# Nanobody mutations against an Acinetobacter histidine phosphatase family protein

A tryptophan in a loop near the C-terminus was the landmark of this site, offering a broad aromatic surface between a helix and the last strand of the chain. The target was a histidine phosphatase family protein from Acinetobacter, possibly a single domain of it, and the binder was a nanobody. All structures and changes in binding were computed by a model, not measured.

Target sequence: MSIFLIRHAQSEANINGRALSHASIRLSDHGKEQAKQLCELLPEIAHVIISKYHRTYQTAEPILHKYQITAEVDEHLHEFSYLSEERCANTNLDDRKQWVNAYWERMDYEYRDADDAESFADLYLRVQLFHEKIKQLAEAYVEKNLVVCTHGQFLQLLLTLKHEPQPLSRELMQNFRLDLIHWPIQNTAIFLF

Starting nanobody: EVQLVESGGGVVQPGGSLRLSCAASGFTFSKRYMSWVRQAPGKGPEWVSYISSKGSTTRYADSVKGRFTISRDNSKNTLYLQMNSLRPEDTALYYCAKPPGFPINGPPSLSSQGTLVTVSS

Co-folded model of the target and the binder:
Amino acid sequence: MSIFLIRHAQSEANINGRALSHASIRLSDHGKEQAKQLCELLPEIAHVIISKYHRTYQTAEPILHKYQITAEVDEHLHEFSYLSEERCANTNLDDRKQWVNAYWERMDYEYRDADDAESFADLYLRVQLFHEKIKQLAEAYVEKNLVVCTHGQFLQLLLTLKHEPQPLSRELMQNFRLDLIHWPIQNTAIFLF
Amino acid sequence: EVQLVESGGGVVQPGGSLRLSCAASGFTFSKRYMSWVRQAPGKGPEWVSYISSKGSTTRYADSVKGRFTISRDNSKNTLYLQMNSLRPEDTALYYCAKPPGFPINGPPSLSSQGTLVTVSS
């Protein structure tokens, strides 16, 4: 049994990031083509898990259609949302740059920017909860292939904790940020769990 | 600024041995897990092995388990792969990789040329 961890295909926000609600961001035309090509690279898939954000559904849609299966939504899989979504609404990258810089300069894993924002500790907890779930699924699904379609920052942390289990710390957060900047996970990159 | 430099490849007969090295610079090597990945001619990249930052945890692909040994020397910022009982199917370009590792469907963010291992009679 293989578990394929996948970052969603290119979205409209990935091209030219005017901030919208995470739920409403859709795949670009290129992203839709990536999703079709992704489906052709995978063996027969028995089960698909996605986040609550529509772009993960769109990425998985060719797989769901090919094998006539319904995706399971997992509440833990959504992207790291560390700035207030309300404050960021209808802003562009230049508008948000100072807030992004301030957040990462603070490097406080318990800090929440607003009531609608996550701390790094919040992300760590839900990544660990999902990591535990996926380990249990790996034991239960002996001969079936599973796809997990999620987001770049979520997946970055999941892979780090899979390979280097460690407690929450400032050092973990620092290394996470450096990895996001220098070695980002590409759209539709496939990792074996 | 990150640099990974592989060495130790060469031509060897089936059943032979080679030891690969990977010299790392530009990041805190001792605090990162590391991997070996290989790419055979005309094939996609294949994960070979990984080792935790302290060296206490190692894992291997089934195709190499029992024959290959990953190790590291954190005082020298160097990663190693000891390859024993080599087979023709081990012929590939070998790379070391840092986090997040290597996706199975395309070129990772590699900063190196790799080292070529050829196993032929």

Numbering ran sequentially along each chain, without an antibody scheme. Each candidate was made from, and compared with, the best design up to that point, called the parent. All mutations were in the binder.

## Y33→I and P103→F

Y33, in CDR1, rested against target H163, while P103, in CDR3, lay on A189 and F191 of the target's last strand. Predicted affinity fell, and the parent was kept. The candidate had no reliable binding pose, so contacts could not show whether the lost ring at 33 or the added bulk at 103 was responsible.

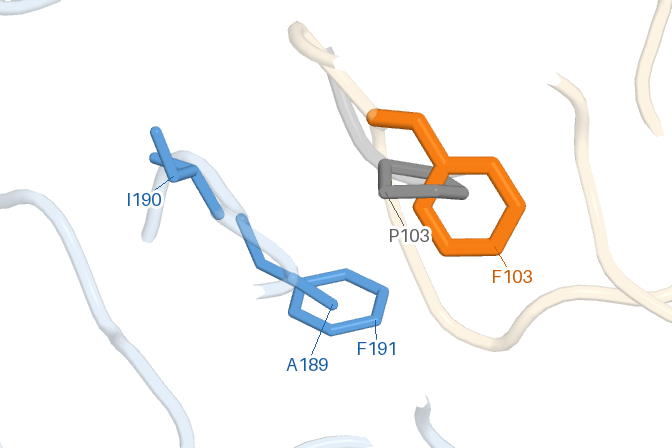
P103→F beside target A189, I190 and F191, with the old side chain gray, the new one orange and target residues blue. Each close-up shows one of several predicted models, with close polar atoms joined by dashes; the text counts only contacts that most of the models share.

## R32→W and G101→P

R32 formed a salt bridge with target D179 and leaned on N175, whereas G101 only grazed target F191. The pair underperformed in silico and was dropped. The model could not place this candidate with confidence. Tryptophan removed a charge and proline restricted a flexible backbone position, and either might have disturbed the fit.

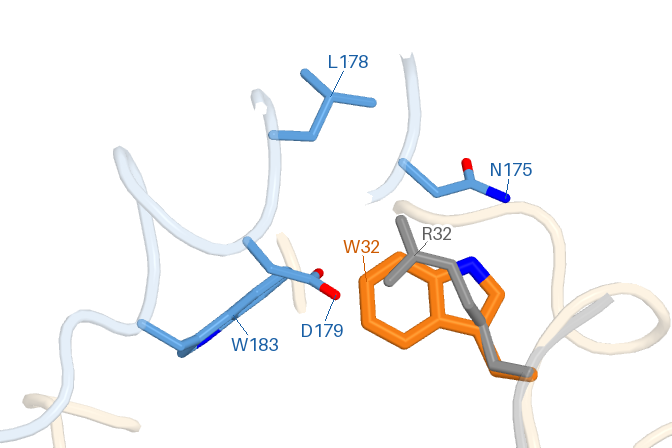
R32→W, overlaid on the parent's pose, near target N175, D179 and W183.

## Y33→L and S52→H

Y33 sat against target H163, and S52, in CDR2, brushed target H163 and E164. Computed binding stayed about level, leaving the parent in place.

L33 contacted both target residues and made a backbone hydrogen bond to E164. H52 met E164 and hydrogen-bonded to the H163 backbone. Elsewhere, binder V2, F27 and K98 gained packing against target H182, L178 and D179, respectively, but binder Y50 left H163 and P100 left I185. The gains and losses may have cancelled out.

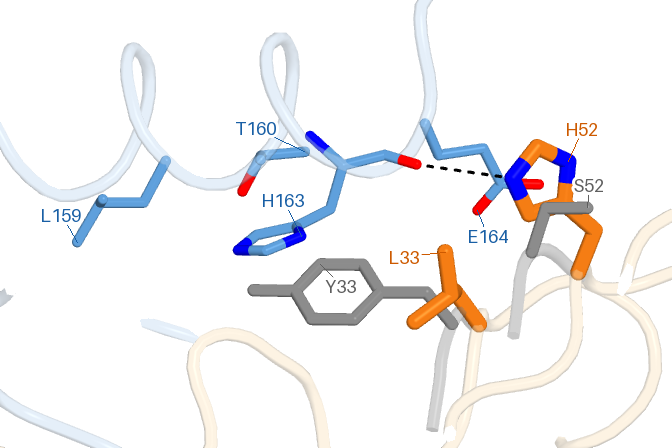
Y33→L and S52→H with target L159, T160, H163 and E164.

## P103→D and P108→S

P103 covered target A189 and F191, while P108 had no lasting contact with the target. The modelled interface improved, and this candidate became the parent.

D103 kept the proline's packing partners and added a hydrogen bond to the backbone of target I190. Binder P99 now reached target W183, P100 reached F191, and N105 reached L41, although binder V2, K31 and R32 lost their packing against W183, E171 and N175, respectively. Removing two prolines may have let CDR3 settle along the strand. The new bond pointed to D103, but neither mutation was tested alone.

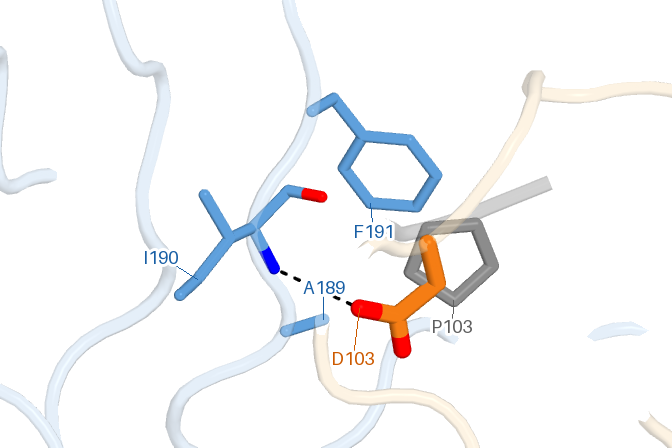
P103→D against target A189, I190 and F191.

## R32→H and P107→R

In this parent, R32 paired with target D179 and lay against W183, and P107 made no persistent contact. Predicted affinity rose, so both mutations were carried forward.

H32 stayed on W183 without the salt bridge, and R107 just skimmed target Q186. That salt bridge was evidently dispensable here. A compact ring may have suited the tryptophan surface, though its effect could not be separated from the change at 107.

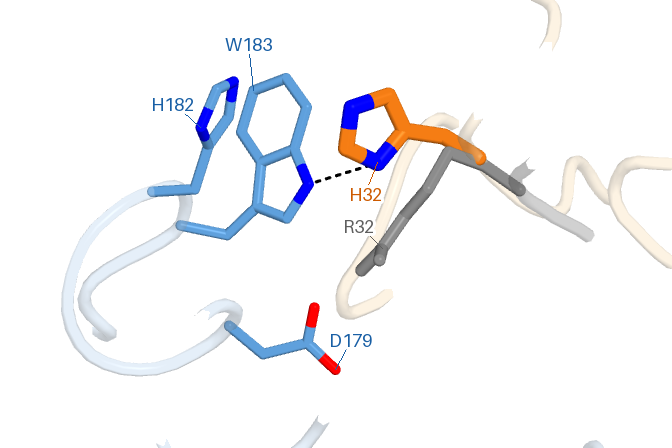
R32→H near target D179, H182 and W183.

## S52→T and R107→K

Both original residues made only glancing contact, S52 with target E164 and R107 with target Q186. Computed binding went down, and neither mutation was kept.

T52 pressed against E164, while K107 had no stable partner. A branched side chain might have fitted awkwardly beside the glutamate, but these small contact changes did not clearly explain the loss.

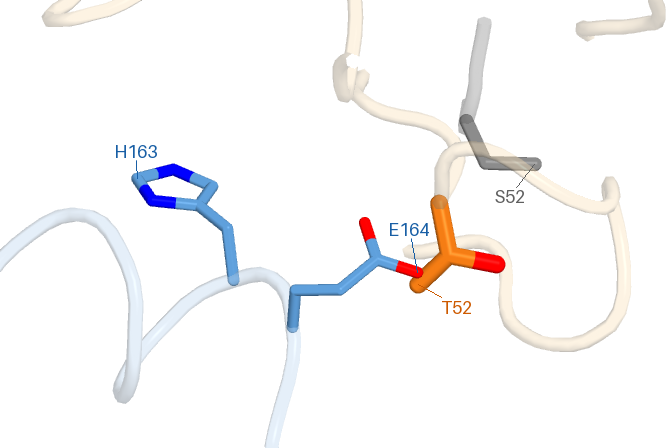
S52→T beside target H163 and E164.

## G106→M, R107→P and S109→D

G106 and S109 had no regular partners on the target, and R107, here reverted to proline, lightly touched target Q186. This candidate outperformed the parent in silico and replaced it.

M106 lay against Q186, whereas P107 and D109 made no sustained contact. Binder V2 returned to target W183, and framework residue W47 hydrogen-bonded to the backbone of target F193. Methionine plausibly supplied packing surface that glycine lacked, although the other two mutations could have helped by shaping the loop.

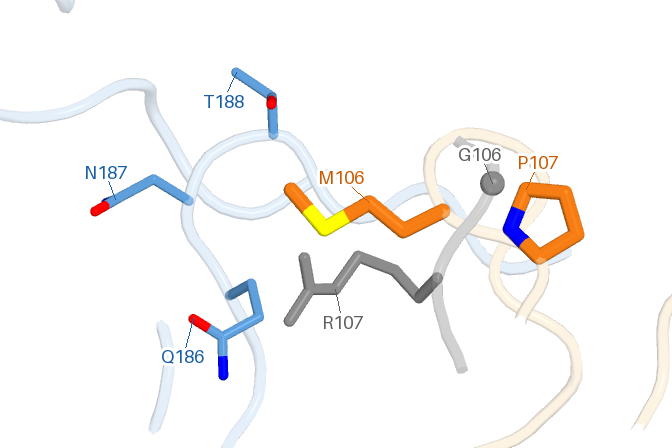
G106→M and R107→P with target Q186, N187 and T188.

## P100→L and F102→Y

P100 nestled among target W183, I185 and F191, while F102 made only slight contact with target I190 and F191. The modelled interface deteriorated sharply, and the parent stood.

No dependable pose emerged. Leucine may have been too large or too flexible to replace proline in that hydrophobic patch, or the added hydroxyl at 102 may have been poorly accommodated.

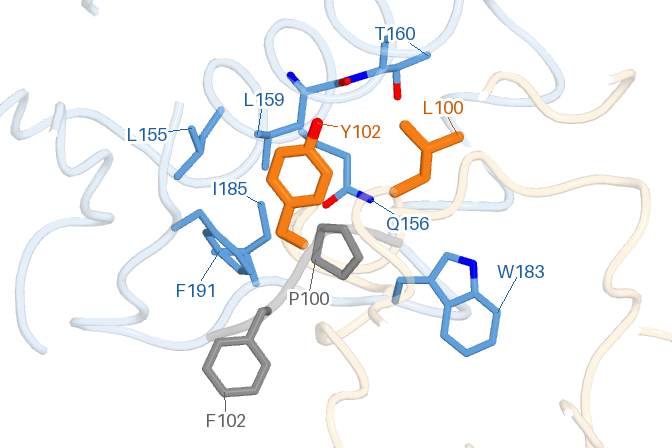
P100→L and F102→Y, superimposed on the parent's pose, with target residues including W183, I185 and F191.

## F102→L, D103→S and I104→Q

F102 skirted the target's last strand, and D103 lay on A189 and F191 while bonding to the I190 backbone. I104 packed against target F4, I190 and L192 and shared a backbone-to-backbone hydrogen bond with I190. Predicted affinity fell steeply, so the mutations were discarded.

The model found no convincing placement. Putting a polar glutamine on a hydrophobic surface was a plausible cause, but both other mutations were also suspects.

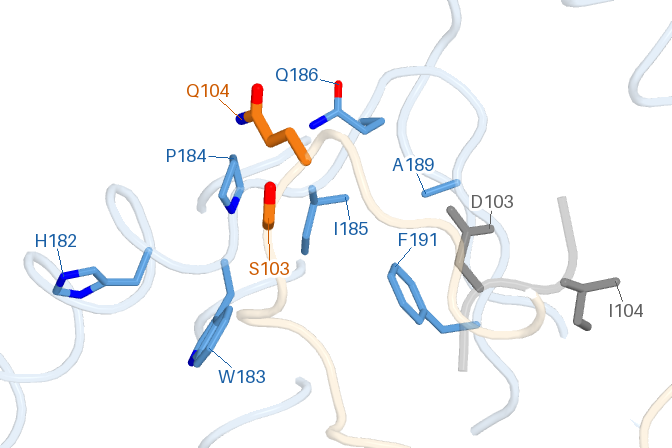
D103→S and I104→Q, laid onto the parent's pose, with target residues including W183, I185, A189 and F191.

## S52→G and P99→V

S52 was at the fringe of target H163 and E164, and P99 rested on target W183. The candidate underperformed by a wide margin in silico and was set aside.

Its pose was too uncertain to yield contacts. Both mutations allowed more backbone freedom, which might have unsettled the binding loops.

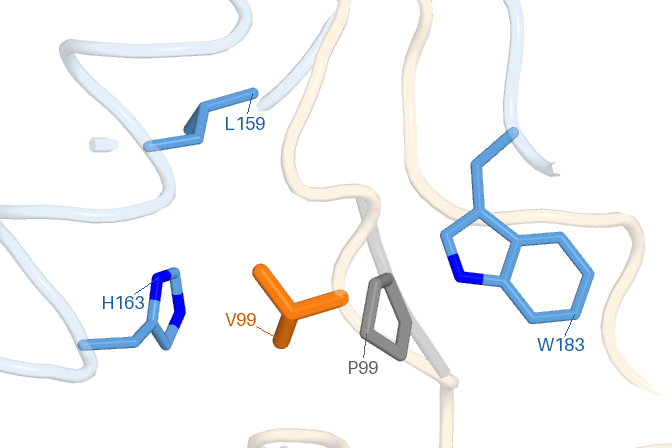
P99→V, overlaid on the parent's pose, near target L159, H163 and W183.

## S52→N and I104→S

S52 scarcely reached target H163 and E164, whereas I104 occupied the surface formed by target F4, I190 and L192. Computed binding went far down, and the parent was retained.

No trustworthy complex was predicted. Small, polar serine would be expected to cover that surface poorly, consistent with the earlier glutamine candidate, although N52 could also have contributed.

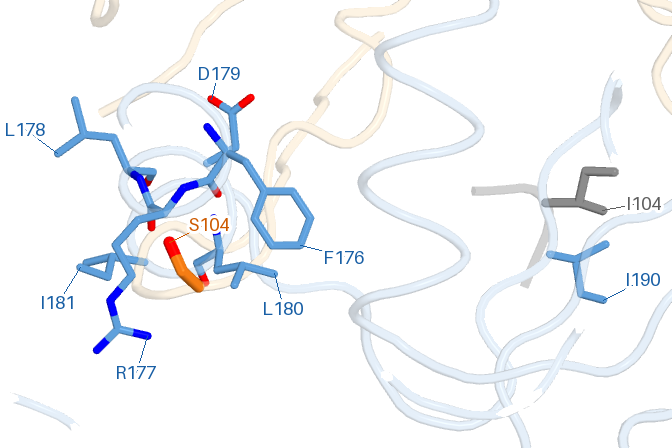
I104→S, superimposed on the parent's pose, with target F176 through I181 and I190.

## Y33→Q, T57→L and N105→Y

Y33 contacted target H163 and E164, and T57 touched target P165. N105 lay against target L41 and I190 and hydrogen-bonded to both the backbone and side chain of T188. A large fall in predicted affinity left the parent unchanged.

The binding arrangement was unresolved. Tyrosine probably could not reproduce the short asparagine's hydrogen bonds, but the two mutations on the other side of the interface prevented a firm assignment.

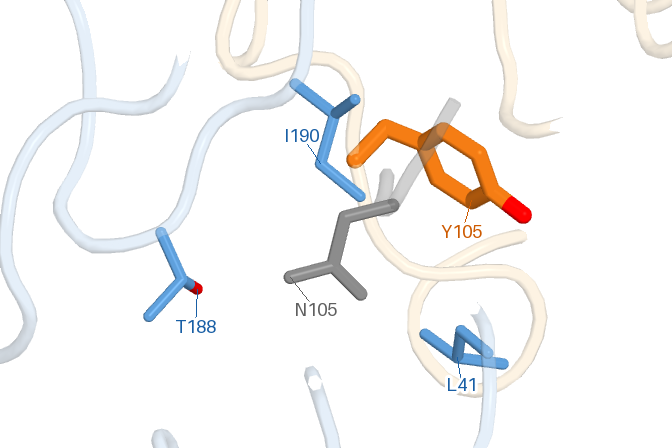
N105→Y near target L41, T188 and I190.

## F102→T and D103→G

F102 grazed target I190 and F191, while D103 engaged the same strand through packing and a hydrogen bond. The modelled interface deteriorated badly, and the pair was not adopted.

No credible pose was available to explain this. Glycine removed side-chain packing, and F102 may have supported the loop's shape despite its faint contact with the target.

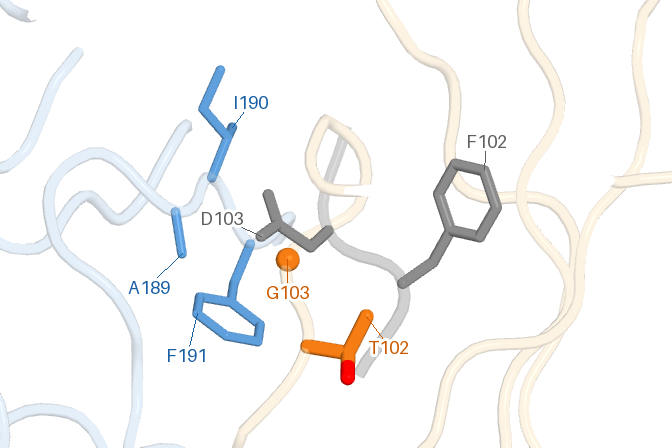
F102→T and D103→G beside target A189, I190 and F191.

## P100→S and F102→T

P100 bridged target W183, I185 and F191, with F102 at the edge of that patch. Computed binding went down heavily, so the parent stayed.

The model again failed to settle on a pose. Two hydrophobic rings had become small polar side chains, which probably cost packing, loop rigidity or both.

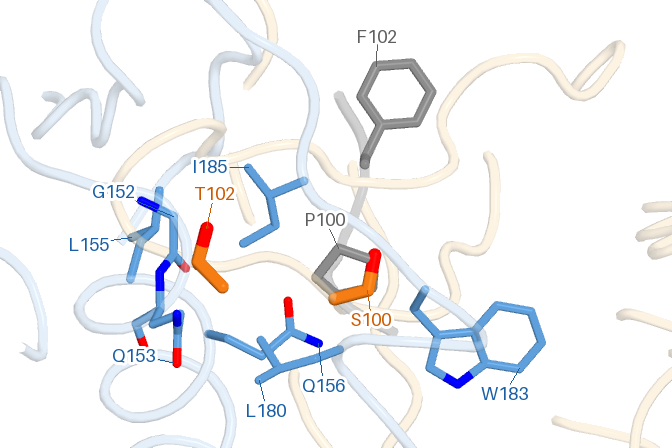
P100→S and F102→T, laid onto the parent's pose, with target residues including Q156, W183 and I185.

## S53→N and D103→V

S53 hydrogen-bonded to target E164 through both its backbone and its side chain. D103 rested on target A189 and F191 and bonded to the I190 backbone. This candidate greatly underperformed in silico and was rejected.

Its placement was unreliable. Asparagine may have been too long for the serine's bonding geometry, or branched valine may have sat poorly against the strand.

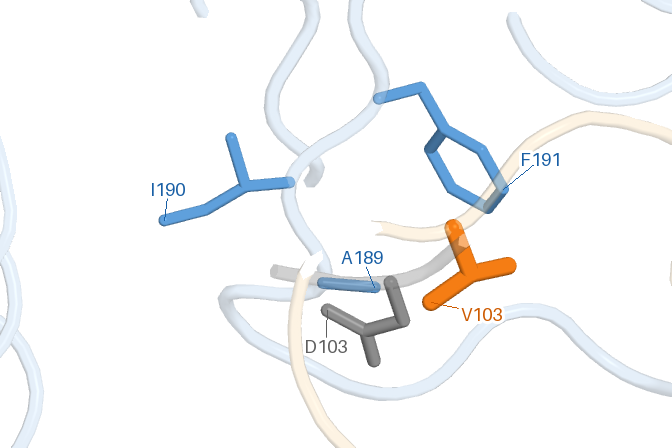
D103→V beside target A189, I190 and F191.

## The resulting design

The best design came from the G106→M, R107→P and S109→D candidate. Relative to the start, it carried R32→H, P103→D, G106→M, P108→S and S109→D, with proline restored at 107. Its predicted affinity was far higher than the starting nanobody's, and its interface was modelled with confidence.

Final nanobody: EVQLVESGGGVVQPGGSLRLSCAASGFTFSKHYMSWVRQAPGKGPEWVSYISSKGSTTRYADSVKGRFTISRDNSKNTLYLQMNSLRPEDTALYYCAKPPGFDINMPSDLSSQGTLVTVSS

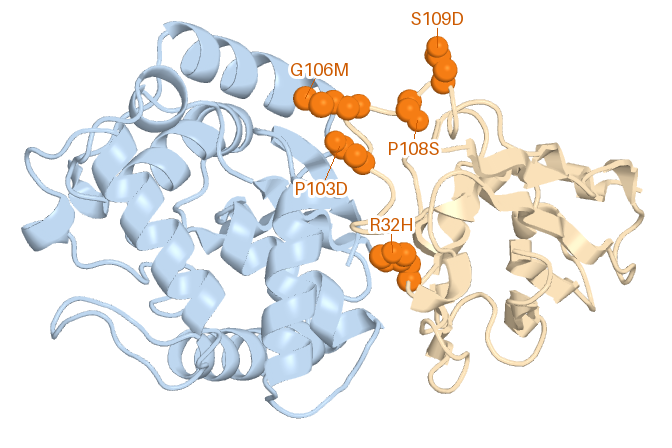
The whole final complex, with the target pale blue, the binder pale orange and side chains that differ from the start as orange spheres.

## What the predictions favored

The predictions favored a CDR3 lying along the target's last strand. This meant aspartate at 103 bonding to target I190, a hydrophobic side chain at 104 against F4, I190 and L192, and a short amide at 105 bonding to T188. Methionine at 106 extended the contact to Q186.

Target W183 was best served by hydrophobic and ring surfaces, supplied by binder V2, F27, H32, K98 and the prolines at 99 and 100. The starting salt bridges to target D179 were absent from the final interface. On the other flank, binder Y33, Y50, S53 and T57 covered target K162 through P165, with serine providing hydrogen bonds to E164. Leucine at 33 was tolerated alongside histidine at 52.

The mutations to avoid, on these predictions, were replacements of P99, P100 or F102, polar residues at 104, a bulky ring at 105, and phenylalanine, serine, glycine or valine at 103. Each was tested only alongside other mutations, so these cautions remained inferences. The binder stretch from 106 to 109 carried a mutation in every improved candidate and appeared to offer the most room for variation.